# Substitutions in a minibinder against a bacterial CBS domain protein

A valine near the end of a helix distinguishes this site on a bacterial CBS domain-containing protein, offering both a nonpolar side chain to pack against and a backbone to hydrogen-bond with. The binder is a helical miniprotein of 69 residues. All structures and outcomes here are computed from predicted interfaces rather than measured.

Target sequence: MTTRARDVMTPDPACCSHNATVDEVAKMMVQNNCGEIPVIDAQDRVIGVVTDRDIVCRVVAEGKNPTGHTIEGCMTQPVVTVPVDAPLDEVVSAMERHQIRRVPVVDESGCCTGIISQADVARKGPEHEVAERVREVSRDSGRSRSGIF

Starting binder: SSLAELEALILQLMAMMAKNVPEMSAQEKKIFLEKVDKLKKAGPDNPEVLAFFNNPYIKKFIEEVKANQ

The predicted pose of the binder on its target:
């Protein structure tokens, strides 16, 4: 009955190691048509995110070499994540509270299993259902959210 | 051009910089310089565009592409 993070997420998102270089991550963003990549450790646990804005503001604008820097030096921490079974209204509340447009979805071990964008929230109600207000207004298939902005 | 389009162009140019200039094909060099010109024209007063063209490593890469065209 209740829509969960796993129901709206894009599964198996492109992720990068903290040792990836800025130019490699920029290539991943272009190839995957996205502006945010989760950063993972050796156990696939999410330890940060890197955005196209991080790269522009923290590498390019600071006069650093984009082909010589690892992403660790410019990634965003701490990372905001949601559990795979989180109710959708809690996902929306997290996005609003932290002012983020994409949020990694993690399992019980903290491993990345998906990513949710604002577009995913708006579009991915139950297939062929057009209850668009469930993604923003006071109601999904169940109840209103507590984290209204 | 919108701000999102300018950032996408910057990102595309940076992705192309993942290749060393001698490894770029003639077509890749041409496309790279076309995107450089597009970025200059689209956002001449945008702070992110100005920062891109003021970065010494990016300047050097652009000059190297021009020299090996």
């Amino acid at each position: 009955m209740t829509t969960r993070a796993r129901d709206v997420m894009t599964p198996d998102p492109a992720c990068c190691s903290h040792n990836a270089t800025v130019d490699e991550v920029a290539k991943m963003m272009v190839q995957n048509n996205c502006g945010e990549i989760p950063v993972i450790d050796a156990q696939d646990r999410v330890i940060g995110v890197v955005t196209d804005r991080d790269i522009v503001c923290r590498v390019v604008a600071e006069g650093k070499n984009p082909t010589g820097h690892t992403i660790e030096g410019c990634m965003t921490q701490p990372v905001v994540t949601v559990p795979v079974d989180a109710p959708l209204d809690e996902v929306v509340s997290a996005m609003e509270r932290h002012q983020i447009r994409r949020v990694p979805v993690v399992d019980e071990s903290g491993c990345c299993t998906g990513i949710i964008s604002q577009a995913d929230v708006a579009r991915k109600g139950p297939e062929h259902e057009v209850a668009e207000r469930v993604r923003e207004v006071s109601r999904d298939s169940g109840r209103s959210r507590s984290g209204i902005f | 051009s919108s701000l999102a389009e300018l950032e996408a162009l910057i990102l595309q140019l940076m992705a192309m910089m993942a290749k060393n200039v001698p490894e770029m094909s003639a077509q890749e060099k041409k496309i790279f310089l076309e995107k450089v010109d597009k970025l200059k024209k689209a956002g001449p007063d945008n702070p992110e565009v100005l920062a891109f063209f003021n970065n010494p490593y990016i300047k050097k890469f652009i000059e190297e592409v021009k020299a090996n065209q």

That valine, Val60, meets the binder's Met14, Phe52, Asn55 and Ile58, while binder helix 1 also covers the target's Ala26, Met29 and Val30. Each step is compared with the baseline, the best design up to that point.

## Tryptophan in place of Met14

With tryptophan in place of Met14 in binder helix 1, predicted affinity falls sharply. Methionine fits against the target's Ile55, Val60 and Pro66, whereas the variant cannot be placed reliably. The rigid indole is probably too large for this space, and Met14 stays.

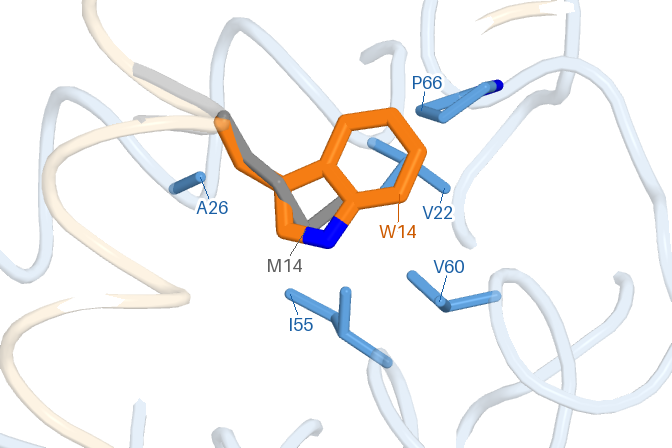
Tryptophan (orange) in place of Met14 (gray), overlaid on the earlier pose, with target Val22, Ala26, Ile55, Val60 and Pro66 in blue. Only one of the repeated predictions is pictured each time, with dashes for its possible hydrogen bonds; some don't hold up in repeat predictions, and the text doesn't count them.

## Methionine in place of Phe52

Methionine in place of Phe52, in helix 3, is predicted to be tolerated. Either side chain rests on the target's Val60, suggesting that this contact needs no aromatic ring. The baseline is unchanged.

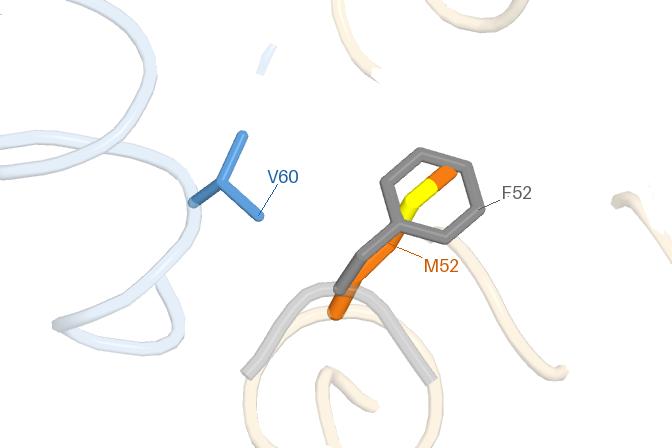
Methionine in place of Phe52, beside target Val60.

## Phenylalanine in place of Leu11, leucine in place of Asn55

Pairing phenylalanine in place of Leu11 with leucine in place of Asn55 is predicted to be severely damaging. Leu11, in helix 1, touches the target's Ala26, Met29 and Asp52, while Asn55, in a loop, hydrogen-bonds to the target backbone at Val60 and Lys64. The variant has no dependable pose. A leucine side chain cannot form those bonds, but this step does not separate the substitutions, and both are dropped.

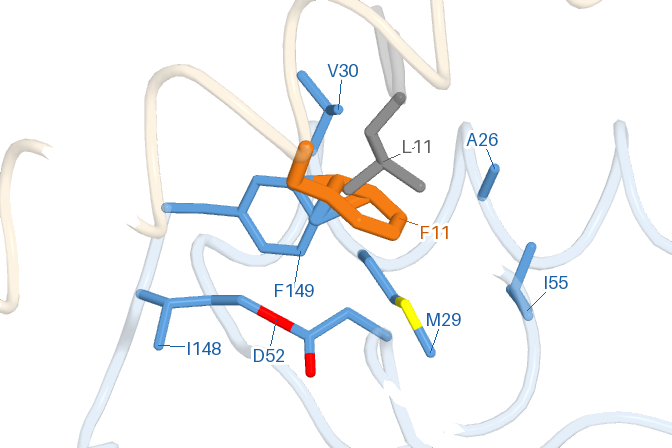
Phenylalanine in place of Leu11, with target residues including Ala26, Met29, Val30, Asp52 and Ile55.

## Serine in place of Tyr57

Predicted affinity falls steeply with serine in place of Tyr57, in helix 4. Tyrosine lies along the target's loop at Lys64 and Asn65, and without it the binder's placement becomes uncertain. Serine is presumably too small to cover that surface, so tyrosine remains.

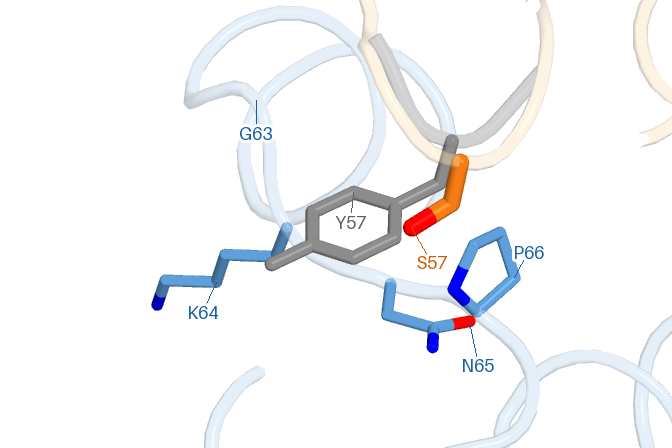
Serine in place of Tyr57, by target Gly63, Lys64, Asn65 and Pro66.

## Arginine in place of Glu7

With arginine in place of Glu7, in helix 1, predicted affinity rises greatly. Glutamate forms a salt bridge with the target's Arg53 but sits close to the negative Asp52. Arginine lies against Arg53 despite their shared charge, and the binder's Pro56 gains contact with target Gly63. Relief of the repulsion from Asp52 plausibly outweighs the lost bridge. Arg7 enters the baseline.

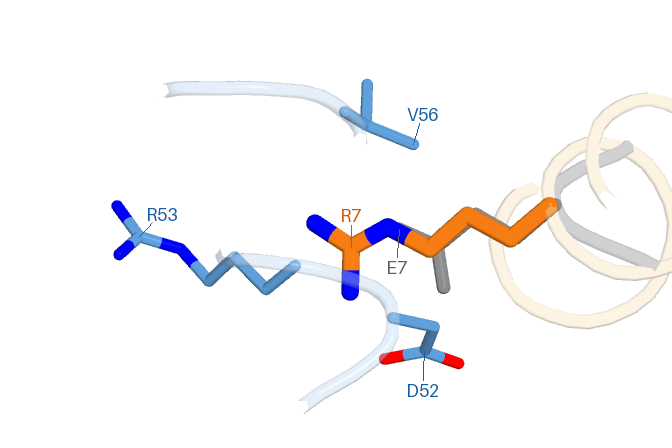
Arginine in place of Glu7, with the old binder overlaid on the new pose, near target Asp52, Arg53 and Val56.

## Tyrosine in place of Asn55

Tyrosine in place of Asn55 is predicted to be very damaging and is discarded. No convincing complex emerges. Asparagine's compact amide bonds to the target backbone beside Gly63, an arrangement that a bulky ring probably cannot reproduce.

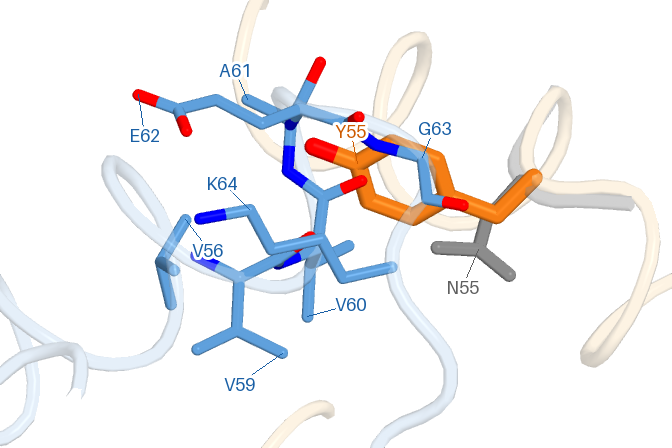
Tyrosine in place of Asn55, overlaid on the earlier pose, with target Val56 and Val59 through Lys64.

## Tyrosine in place of Leu11

Predicted affinity holds steady with tyrosine in place of Leu11. The ring keeps leucine's target partners and adds Val30. Elsewhere, binder Ala15 gains target Ala26, and binder Tyr57 loses a contact with target Gly63. Leucine stays, but room for a ring here suggests that Leu55 is the likelier problem in the earlier pair.

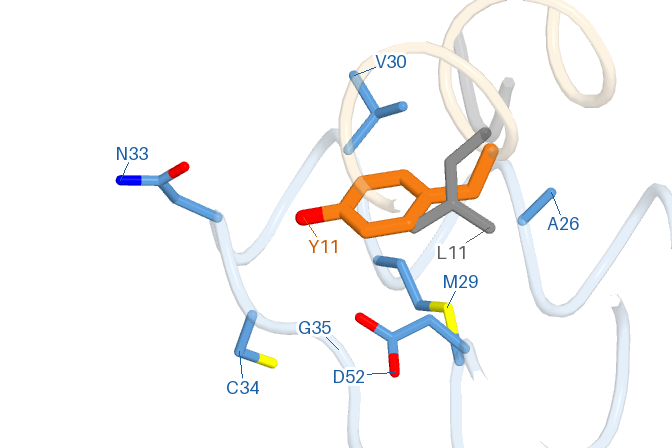
Tyrosine in place of Leu11, with target residues including Ala26, Met29, Val30 and Asp52.

## Arginine in place of Met17

Arginine in place of Met17, in helix 1, brings a large fall in predicted affinity and is not kept. Methionine only grazes the target's Asp23, Pro66 and Thr67, yet the variant has no reliable placement. Such light contacts do not explain the loss.

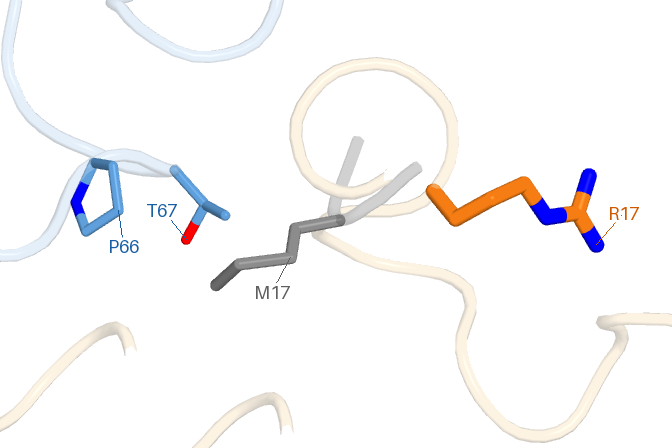
Arginine in place of Met17, overlaid on the earlier pose, near target Pro66 and Thr67.

## Glutamate in place of Asn46

Glutamate in place of Asn46, in a binder loop, is predicted to be neutral. Neither residue engages the target consistently, and although binder Tyr57 again loses target Gly63, there is no evident cost. The baseline stands.

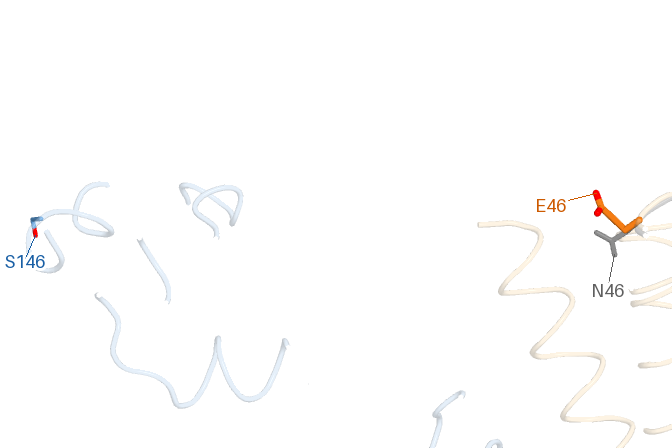
Glutamate in place of Asn46, with target Ser146.

## Tryptophan in place of Ala51

Predicted affinity falls with tryptophan in place of Ala51, in helix 3. Alanine touches the target's Ala61, and tryptophan reaches Val56 as well. The added contact does not account for the decline, though the bulk may be awkward to accommodate. Alanine is retained.

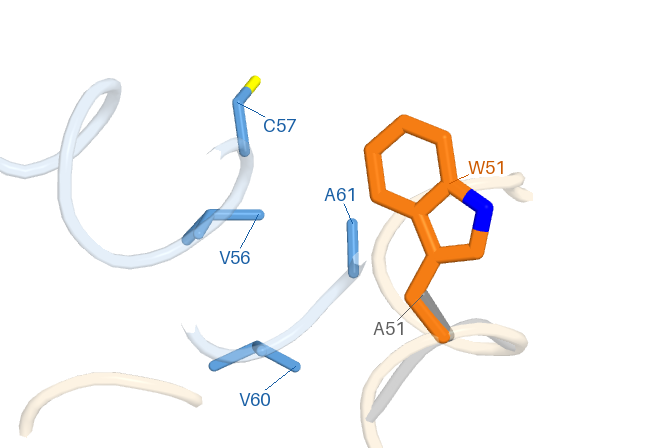
Tryptophan in place of Ala51, with target Val56, Cys57, Val60 and Ala61.

## Leucine in place of Pro56

Leucine in place of Pro56, at the start of helix 4, leaves predicted affinity about level. Proline touches the target's Gly63 and leucine finds no consistent partner, so that contact appears dispensable. The baseline keeps proline.

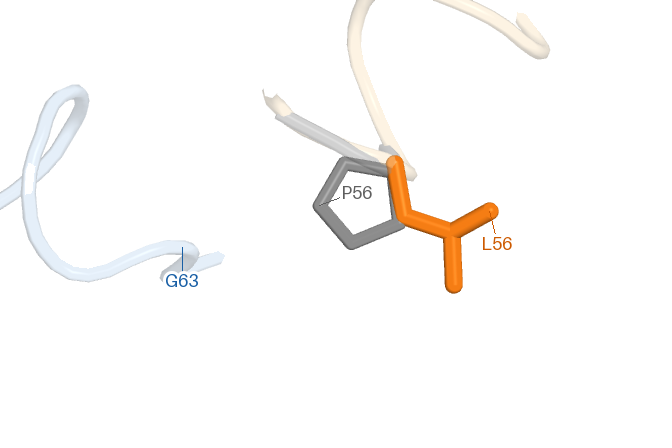
Leucine in place of Pro56, near target Gly63.

## Aspartate in place of Tyr57

Aspartate in place of Tyr57 is predicted to be highly damaging. Tyrosine spans the target's Gly63, Lys64 and Asn65, but aspartate reaches only Asn65, and binder Pro56 also leaves Gly63. As with serine, a short polar side chain seems unable to replace the broad ring, which stays.

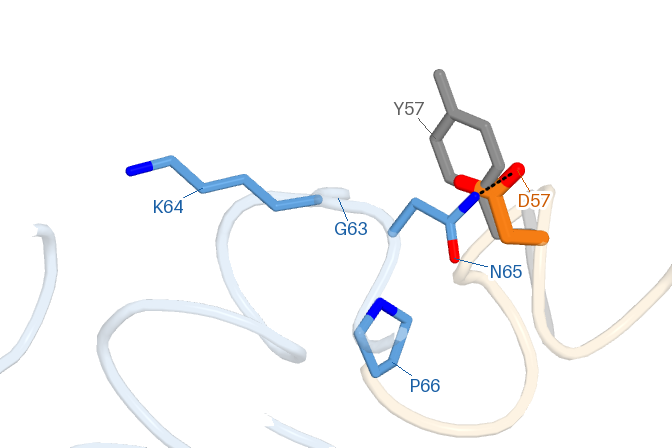
Aspartate in place of Tyr57, by target Gly63, Lys64, Asn65 and Pro66.

## Methionine in place of Ala8

Methionine in place of Ala8, in helix 1, is predicted to be advantageous. Alanine makes no lasting contact, whereas methionine extends to the target's Val30 and Asn33, probably burying additional surface with its long, flexible chain. Met8 joins Arg7 in the baseline.

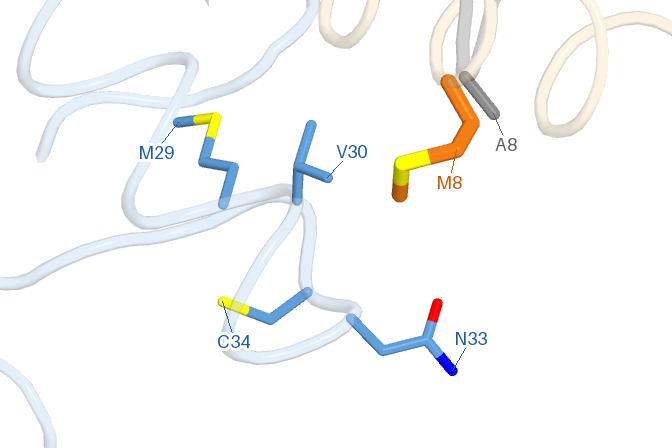
Methionine in place of Ala8, with target Met29, Val30, Asn33 and Cys34.

## Isoleucine in place of Met14, glycine in place of Ala18

With isoleucine in place of Met14 and glycine in place of Ala18, predicted affinity rises. Position 14 keeps the target's Pro66 but trades Ile55 and Val60 for Val22, Asp23 and Ala26. Ala18 rests on target Asp23, while glycine merely brushes it and Thr67. Binder Ala15 also gains target Ala26. Helix 1 may sit more snugly against the target helix, though neither substitution can be credited alone. Both are carried forward.

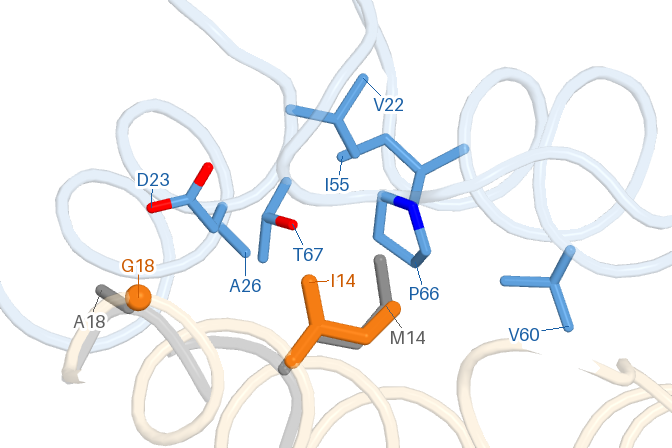
Isoleucine in place of Met14 and glycine in place of Ala18, with target Val22, Asp23, Ala26, Ile55, Val60, Pro66 and Thr67.

## Leucine in place of Phe52

Predicted affinity hardly moves with leucine in place of Phe52. Like phenylalanine and methionine, leucine contacts the target's Val60, so several sizeable nonpolar side chains seem to serve. Phenylalanine remains.

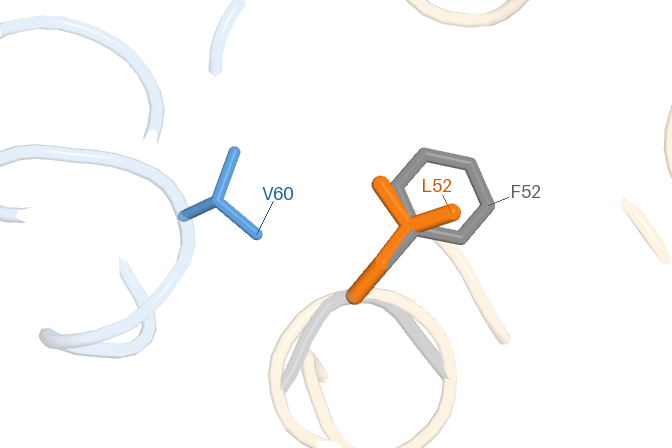
Leucine in place of Phe52, beside target Val60.

## Arginine in place of Lys40

Arginine in place of Lys40, in helix 2, is predicted to be tolerated. The charge is conserved and neither side chain has a stable target partner. The baseline does not change.

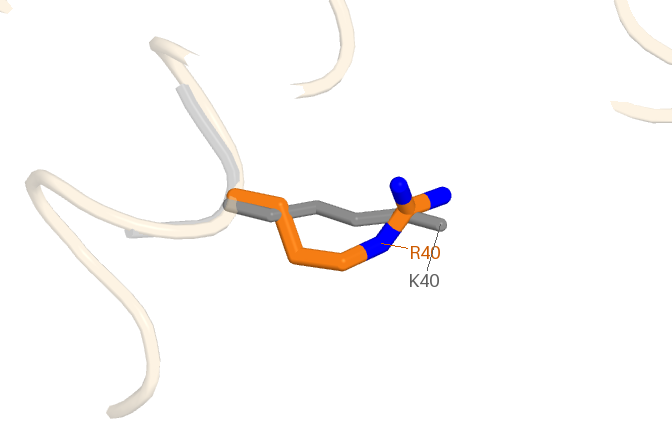
Arginine in place of Lys40, with no target residue near enough to draw.

## Lysine in place of Ala15

With lysine in place of Ala15, in helix 1, predicted affinity is about the same. Alanine touches the target's Ala26 and Lys27, and lysine keeps only Lys27, while binder Met17 picks up target Thr67. These small shifts may offset one another, and alanine stays.

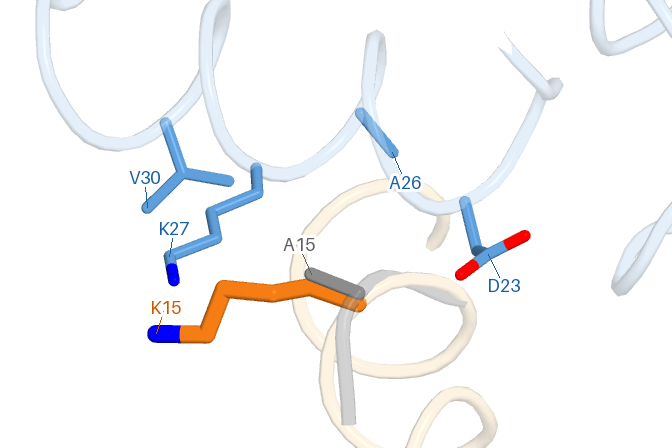
Lysine in place of Ala15, with target Asp23, Ala26, Lys27 and Val30.

## What the predictions favor

The best design of the series carries Arg7, Met8, Ile14 and Gly18, and its predicted affinity is far above that of the start.

Final binder: SSLAELRMLILQLIAMMGKNVPEMSAQEKKIFLEKVDKLKKAGPDNPEVLAFFNNPYIKKFIEEVKANQ

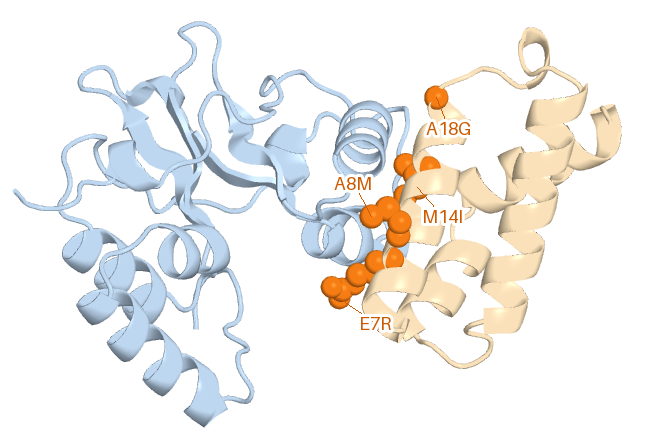
The final complex, with the target pale blue, the binder pale orange and side chains that differ from the start as orange spheres.

Along binder helix 1, the predictions favor arginine over glutamate at position 7, which forms a salt bridge with the target's Asp52 in the confidently modelled final complex. Beyond it they favor nonpolar packing: methionine at 8 reaching target Val30 and Asn33, leucine or a tyrosine ring at 11 over Ala26 and Met29, and isoleucine at 14 together with glycine at 18.

Around the target's Val60 and the following loop, they favor a small residue at binder position 51, a sizeable nonpolar one at 52, asparagine at 55 for backbone hydrogen bonds, and tyrosine at 57 to cover the loop. Binder Ile58 also contacts Val60 and Pro66, though it is never varied. The substitutions to avoid, on these predictions, are tryptophan at 14 or 51, arginine at 17, a bulky replacement for Asn55, and short polar side chains at 57.